Scientist: A loop proline sits at the centre of this site on the inner spore coat protein from Bacillales, and a 66-residue helical minibinder is built against it.

The target is: MNYFQRNPAYYHTPYGTYNYWQYPNDQYPNRQNNVDVTIFSESLGAYRQLLKDASNVLNHLADSKTFAAQVMGAAQVSNQKEVDHLIKSLGVKSDFEVSYNPDGIHLKFWAHVKGSECCKLDMAIRWR

The starting binder is: MSEEVEKILLERLEKEFEKIDEDDDEAYNKAWQRFYEIAKSMGGSYREAWRLWVKARRRIRERRAS

The two are predicted to dock like this:
């Protein structure tokens, strides 16, 4: 397969010598072809969605004293269903879990890629 | 719940809080779940546990500030 012969020096790279019989499609830049970023790229995309959902929740809590009071009030009486409902009503797409204590609230978001957890985001905010 | 139970729960909280870094929010969040289960097992309501927690946190902050 060296009909369009490249001299041997062309195949010398910082990563050592390569056999070019893996033609037809992979010959020259050996550096980028050694890294498969497929799962990493999918995980990064999933993480963008976590950030969007977290930002959406944060903005509603920050921009609406009424909404914030509804969430805090439900937490104060251990109404987990209402807390979950209020957060879900914002259109959160990611899996999430809300926990709280007298000092504050924790919202955890996570995602899966190829059946495994790829990424998570924990948002902890004090109410006092 | 009785005054005796309240004193027991407060003392327990203060001892736990002395072990936790002031800024370790996750440790406090986990401690709340354990504490509520204990308070409930001793006949305490959620609101009573909440008030005891707030009281103990205030005491620890005041002690650390002095």
């Amino acid at each position: 397969m060296n009909y369009f012969q490249r001299n041997p020096a062309y195949y010398h790279t910082p990563y050592g010598t390569y056999n070019y019989w893996q033609y037809p499609n992979d010959q020259y830049p050996n550096r980028q072809n050694n890294v498969d970023v497929t799962i990493f790229s999918e995980s990064l995309g999933a993480y963008r969605q976590l950030l969007k959902d977290a930002s959406n929740v944060l903005n509603h809590l920050a921009d609406s004293k009424t909404f914030a009071a509804q969430v805090m009030g439900a937490a104060q009486v251990s109404n987990q269903k209402e807390v979950d409902h209020l957060i879900k009503s914002l259109g959160v797409k990611s899996d999430f879990e809300v926990s709280y204590n007298p000092d504050g609230i924790h919202l955890k978001f996570w995602a899966h890629v190829k059946g495994s957890e790829c990424c998570k985001l924990d948002m902890a905010i004090r109410w006092r | 719940m009785s005054e005796e139970v309240e004193k027991i729960l407060l003392e327990r909280l203060e001892k736990e809080f002395e072990k936790i870094d002031e800024d370790d929010d996750e440790a406090y969040n986990k401690a709340w779940q354990r504490f509520y289960e204990i308070a409930k097992s001793m006949g305490g309501s959620y609101r009573e546990a909440w008030r005891l927690w707030v009281k103990a946190r205030r005491r620890i902050r005041e002690r650390r500030a002095s």

How do they meet?

Colleague: The structures and binding changes here are all computed predictions, not observations. That proline, the target's P102, is surrounded by the binder's W32 on helix 2 and W50 and W53 on helix 3. Binder Y46 lies along target residues A75 to S78, while polar side chains meet the target's N101, D103 and K108. Every mutation is in the binder.

Scientist: What does D25->E/R47->E/R57->L do?

Colleague: It ranks worse than the start. On helix 3, R57 forms a salt bridge with target D103, which leucine cannot do, whereas D25 and R47 only graze the target. The variant has no reliable pose, so blaming that bridge is a guess.

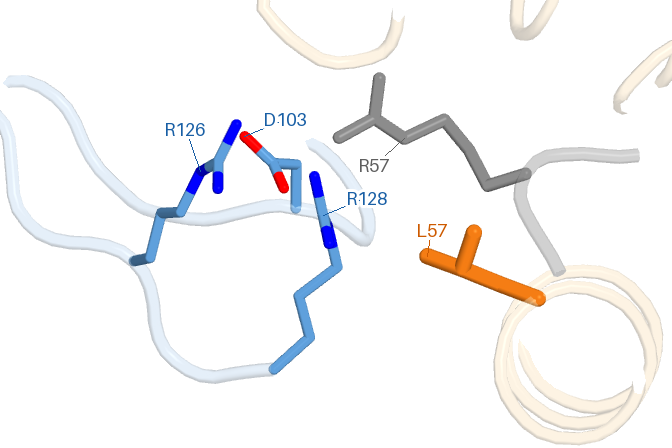
R57->L near target D103, R126 and R128, with the old side chain gray, the new one orange and target residues blue. Here and below, any dashes link polar atoms that lie close in one sampled model; the text goes by what most predictions agree on, which may be fewer bonds.

Scientist: And E26->N/R47->F/W50->L?

Colleague: Predicted affinity falls. W50 spreads across target A75, Q76, N101 and P102, and E26 on helix 2 pairs with target K108. Leucine offers less surface and asparagine no charge, but the new pose is uncertain and the effects cannot be separated.

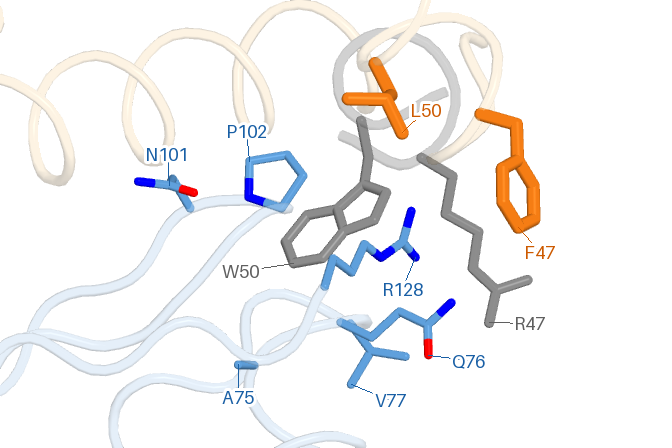
W50->L and R47->F with target A75, Q76, V77, N101, P102 and R128.

Scientist: What about Y46->L alone?

Colleague: It is predicted to impair binding. This helix 3 tyrosine hydrogen-bonds to the backbone of target A75 and rests against Q76, V77 and S78. Leucine has neither ring nor hydroxyl, and no dependable pose emerges.

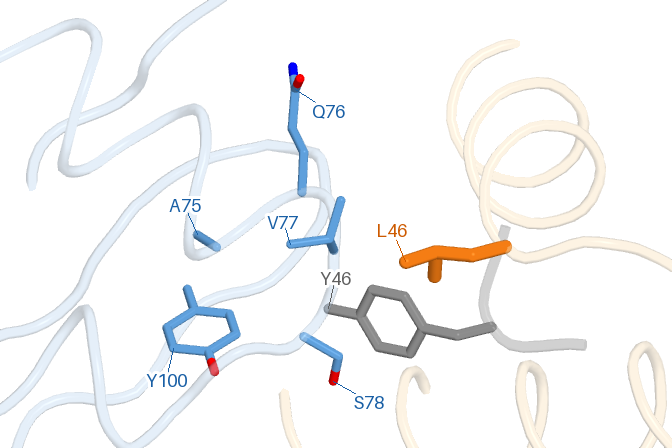
Y46->L beside target A75 to S78 and Y100.

Scientist: And Y46->M?

Colleague: That ranks worse too, again without a clear pose. Even a flexible hydrophobic chain seems a poor substitute for the flat ring.

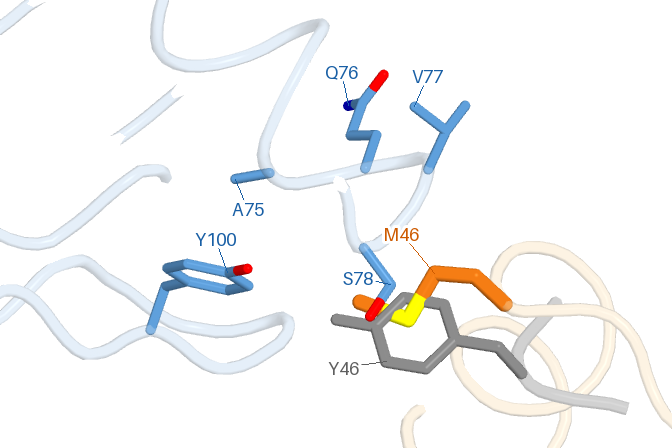
Y46->M beside target A75 to S78 and Y100.

Scientist: How does D21->P fare?

Colleague: It ranks far better and becomes the incumbent, the design that later mutations build on. Neither residue at this loop position keeps contact with the target, so direct contacts don't explain the gain. Proline may stiffen the loop and help position helix 2, where binder D25 now forms a salt bridge with target R126.

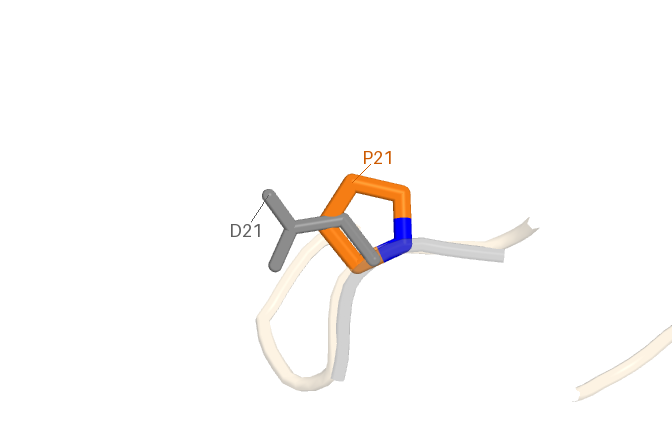
D21->P, with no target residue near enough to draw.

Scientist: What happens with V5->E/N29->D/Y46->F?

Colleague: Predicted affinity falls sharply. On helix 2, D29 keeps hydrogen bonds to target S99 and N101 and adds others to H106 and the Y100 backbone. But F46 retains only target Q76, W50 leaves target A75 and Q76, and the D25 bridge breaks. Position 5, on helix 1, has no lasting target contact. The losses may outweigh the added bonds, though no mutation can be singled out.

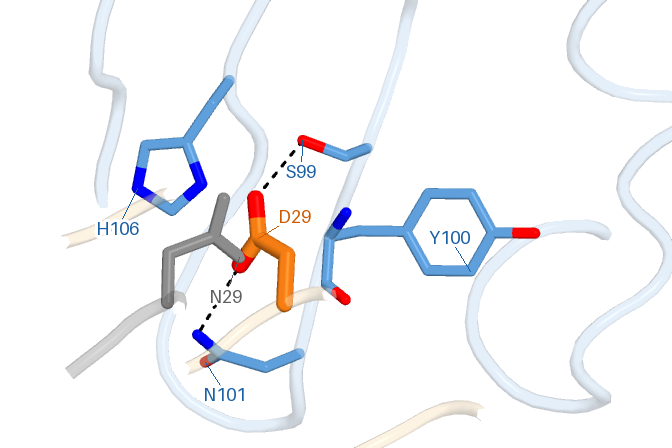
N29->D with target S99, Y100, N101 and H106.

Scientist: And Y28->F/N29->R/Y46->H?

Colleague: The predicted effect is negative. R29 gives up the asparagine's hydrogen bonds, H46 bonds to the backbone of target Q76 instead of A75, and position 28 stays peripheral. W50 gains target Y100 and W127, but binder D25 and E26 lose their salt bridges, suggesting that helix 2 sits less well.

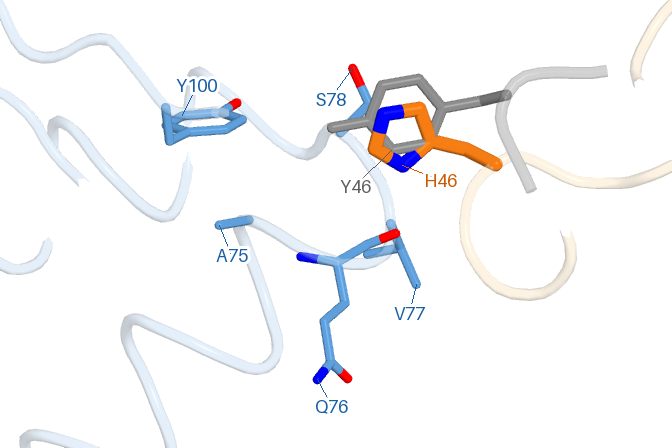
Y46->H beside target A75 to S78 and Y100.

Scientist: What about S41->G/Y46->F/W53->Y?

Colleague: It ranks about the same, so the incumbent stays. F46 lacks the backbone bond but lies against target V77 and S78. Y53 keeps the contact with target P102 and the hydrogen bond to D103, and adds packing against D103. Position 41 is outside the interface. Phenylalanine at 46 seems tolerable in this company, though gains and losses could be cancelling.

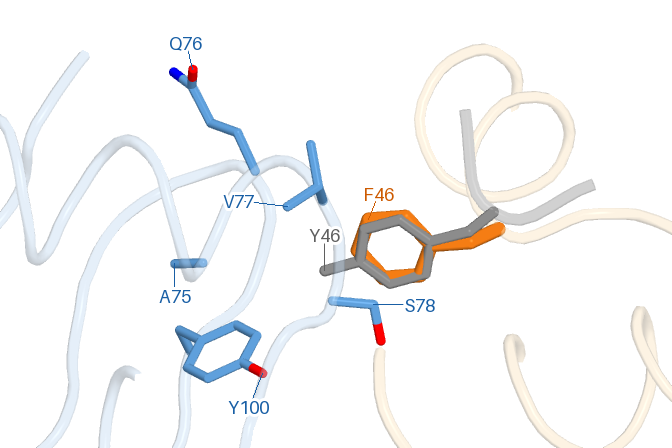
Y46->F beside target A75 to S78 and Y100.

Scientist: What does R57->K do?

Colleague: Predicted affinity falls. Lysine keeps the salt bridge to target D103 but no longer packs against it. Binder D25 also loses its bridge, and N29 its contact with target H106. Arginine's broad, flat tip apparently supplies something beyond charge.

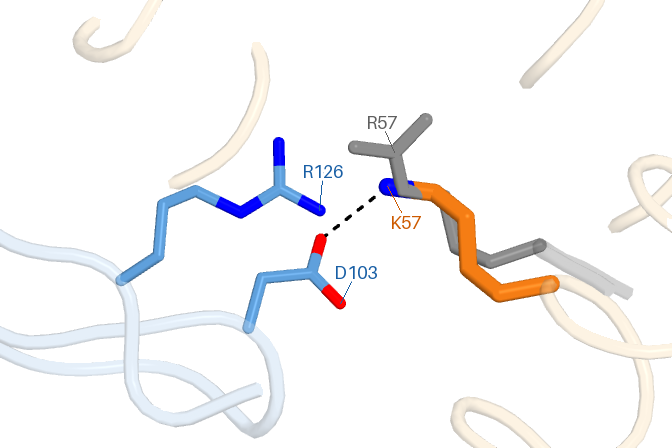
R57->K with target D103 and R126.

Scientist: And D25->E?

Colleague: It ranks worse. The salt bridge to target R126 gives way to glancing contacts with H106, A124 and R126. The charge is unchanged, so the extra methylene probably misplaces the carboxylate.

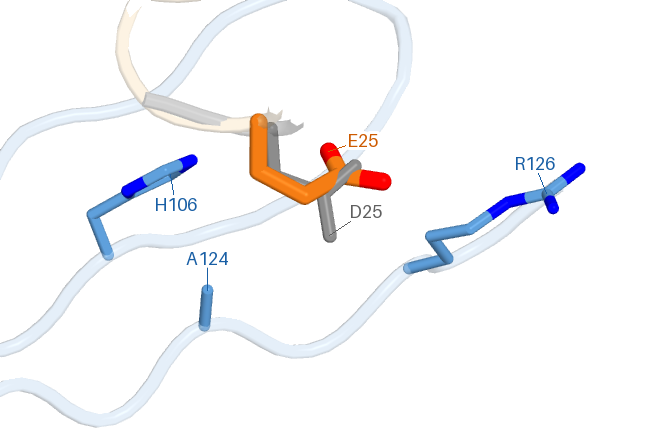
D25->E with target H106, A124 and R126.

Scientist: How about D25->N?

Colleague: The predicted effect is strongly negative. Asparagine settles against target H106 without bridging to R126, and binder N29 loses its hold on H106. Together with the glutamate variant, this suggests the position needs both a negative charge and a short reach.

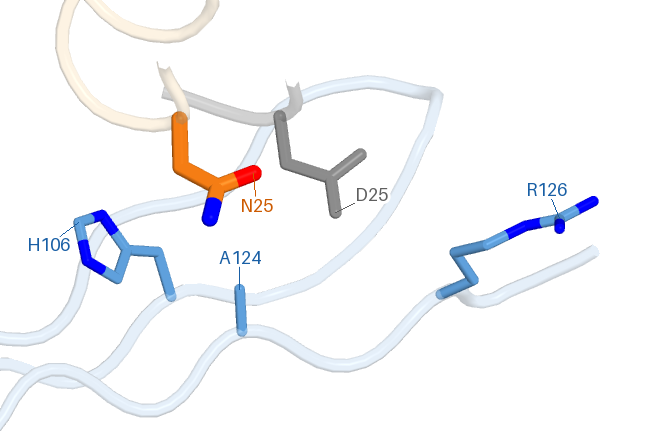
D25->N with target H106, A124 and R126.

Scientist: What comes of R61->H?

Colleague: Predicted affinity is essentially unchanged, and the mutation is not kept. R61, late in helix 3, sits near the similarly charged target R126. Histidine removes that pairing but makes no stable contact, so relieving the repulsion alone seems worth little.

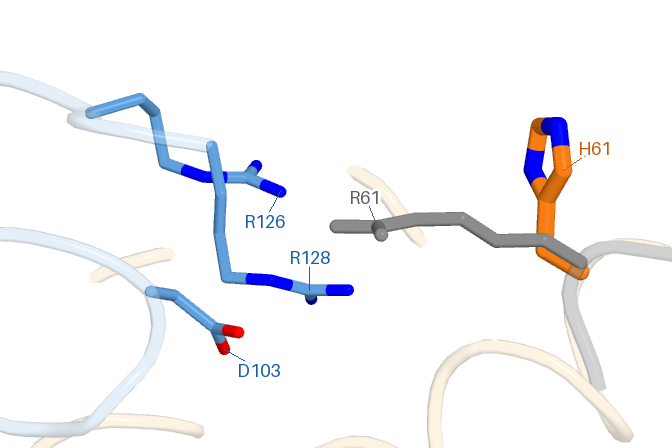
R61->H with target D103, R126 and R128.

Scientist: And E26->K?

Colleague: It is predicted to impair binding. Reversing the charge ends the bridge to target K108. Binder N29 also loses target S99 and H106, and Y46 its bond to target A75, so the cost may reflect a wider shift in pose.

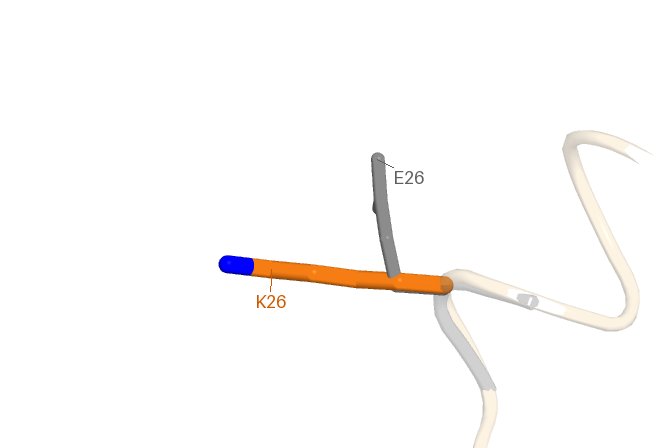
E26->K, with the old binder laid onto the new pose and no target residue near enough to draw.

Scientist: What about W32->I/Y46->H/W50->I?

Colleague: It ranks far worse, with no trustworthy pose. Both tryptophans cover target N101 and P102 in the incumbent, and the smaller, branched isoleucines probably cannot. Replacing Y46 along target A75 to S78 may contribute too.

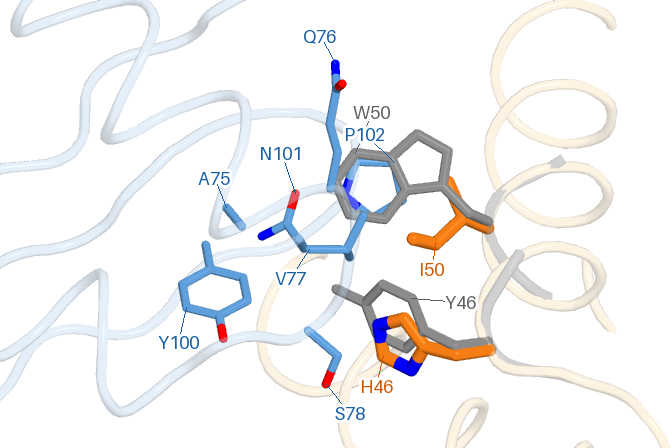
W50->I and Y46->H laid onto the earlier design's pose, with target A75 to S78 and Y100 to P102.

Scientist: And Y36->D/W53->Y/K55->L?

Colleague: Predicted affinity rises, and this becomes the incumbent. Y53 again adds packing against target D103 while keeping its hydrogen bond and P102 contact, and W50 reaches target Y100. Positions 36 and 55 make no persistent contact before or after. Meanwhile E26 loses its bridge, and N29 loses target S99 and H106. Since W53->Y also appears in a neutral variant, the contacts don't settle the credit.

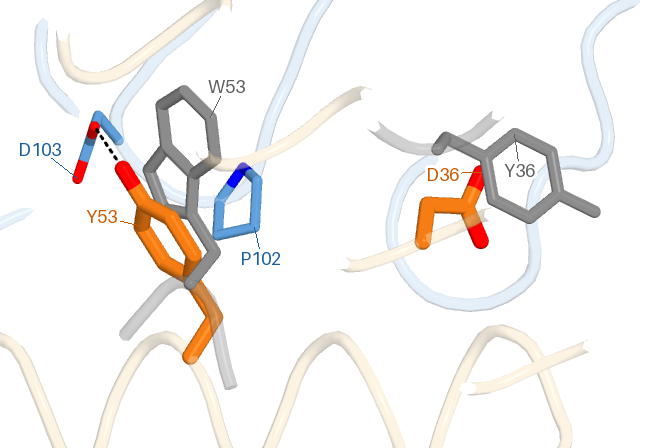
W53->Y and Y36->D with target P102 and D103.

Scientist: How does N29->D/K30->R/R61->E fare?

Colleague: It is predicted to improve binding and is carried forward. E61 trades the like-charge pairing with target R126 for a salt bridge to R128. D29 keeps the hydrogen bond to target N101, and position 30 stays off the interface. Binder R57 replaces V54 against target R128, despite their shared positive charge. The new bridge plausibly explains why glutamate might help where histidine does not, but no variant isolates it.

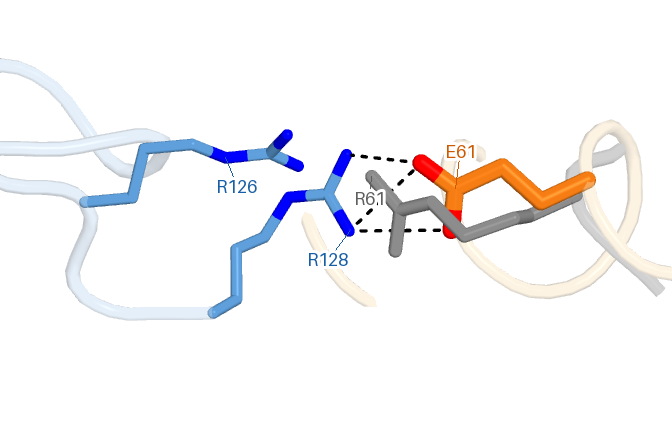
R61->E with target R126 and R128.

Scientist: Which design is best overall?

Colleague: That one, which ranks far better than the start and has a confidently predicted interface. It carries D21->P/N29->D/K30->R/Y36->D/W53->Y/K55->L/R61->E.

Its sequence is: MSEEVEKILLERLEKEFEKIPEDDDEAYDRAWQRFDEIAKSMGGSYREAWRLYVLARRRIEERRAS

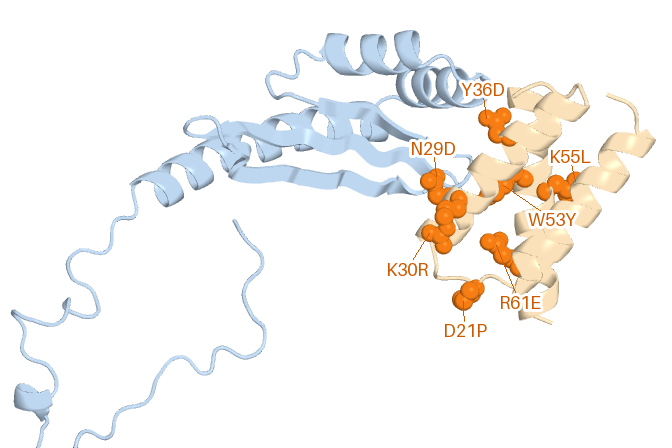
The final complex, with the target pale blue, the binder pale orange and side chains that differ from the start as orange spheres.

Scientist: So what does this target want from a binder?

Colleague: The predictions favor an aromatic core: binder W32, W50 and tyrosine or tryptophan at 53 around target P102, with Y46 along target Q76 to S78. Around it they favor asparagine or aspartate at 29 for target N101, arginine at 57 for target D103, and probably glutamate at 61 for target R128. Proline is preferred in the binder's loop at 21. Aspartate at 25 beats its close relatives, although its bridge is not among the final contacts.

They disfavor leucine or methionine at 46, lysine at 26 or 57, and combinations that shrink W50 to an aliphatic residue. Even conservative swaps deserve caution at the salt bridges, where shape appears to matter alongside charge.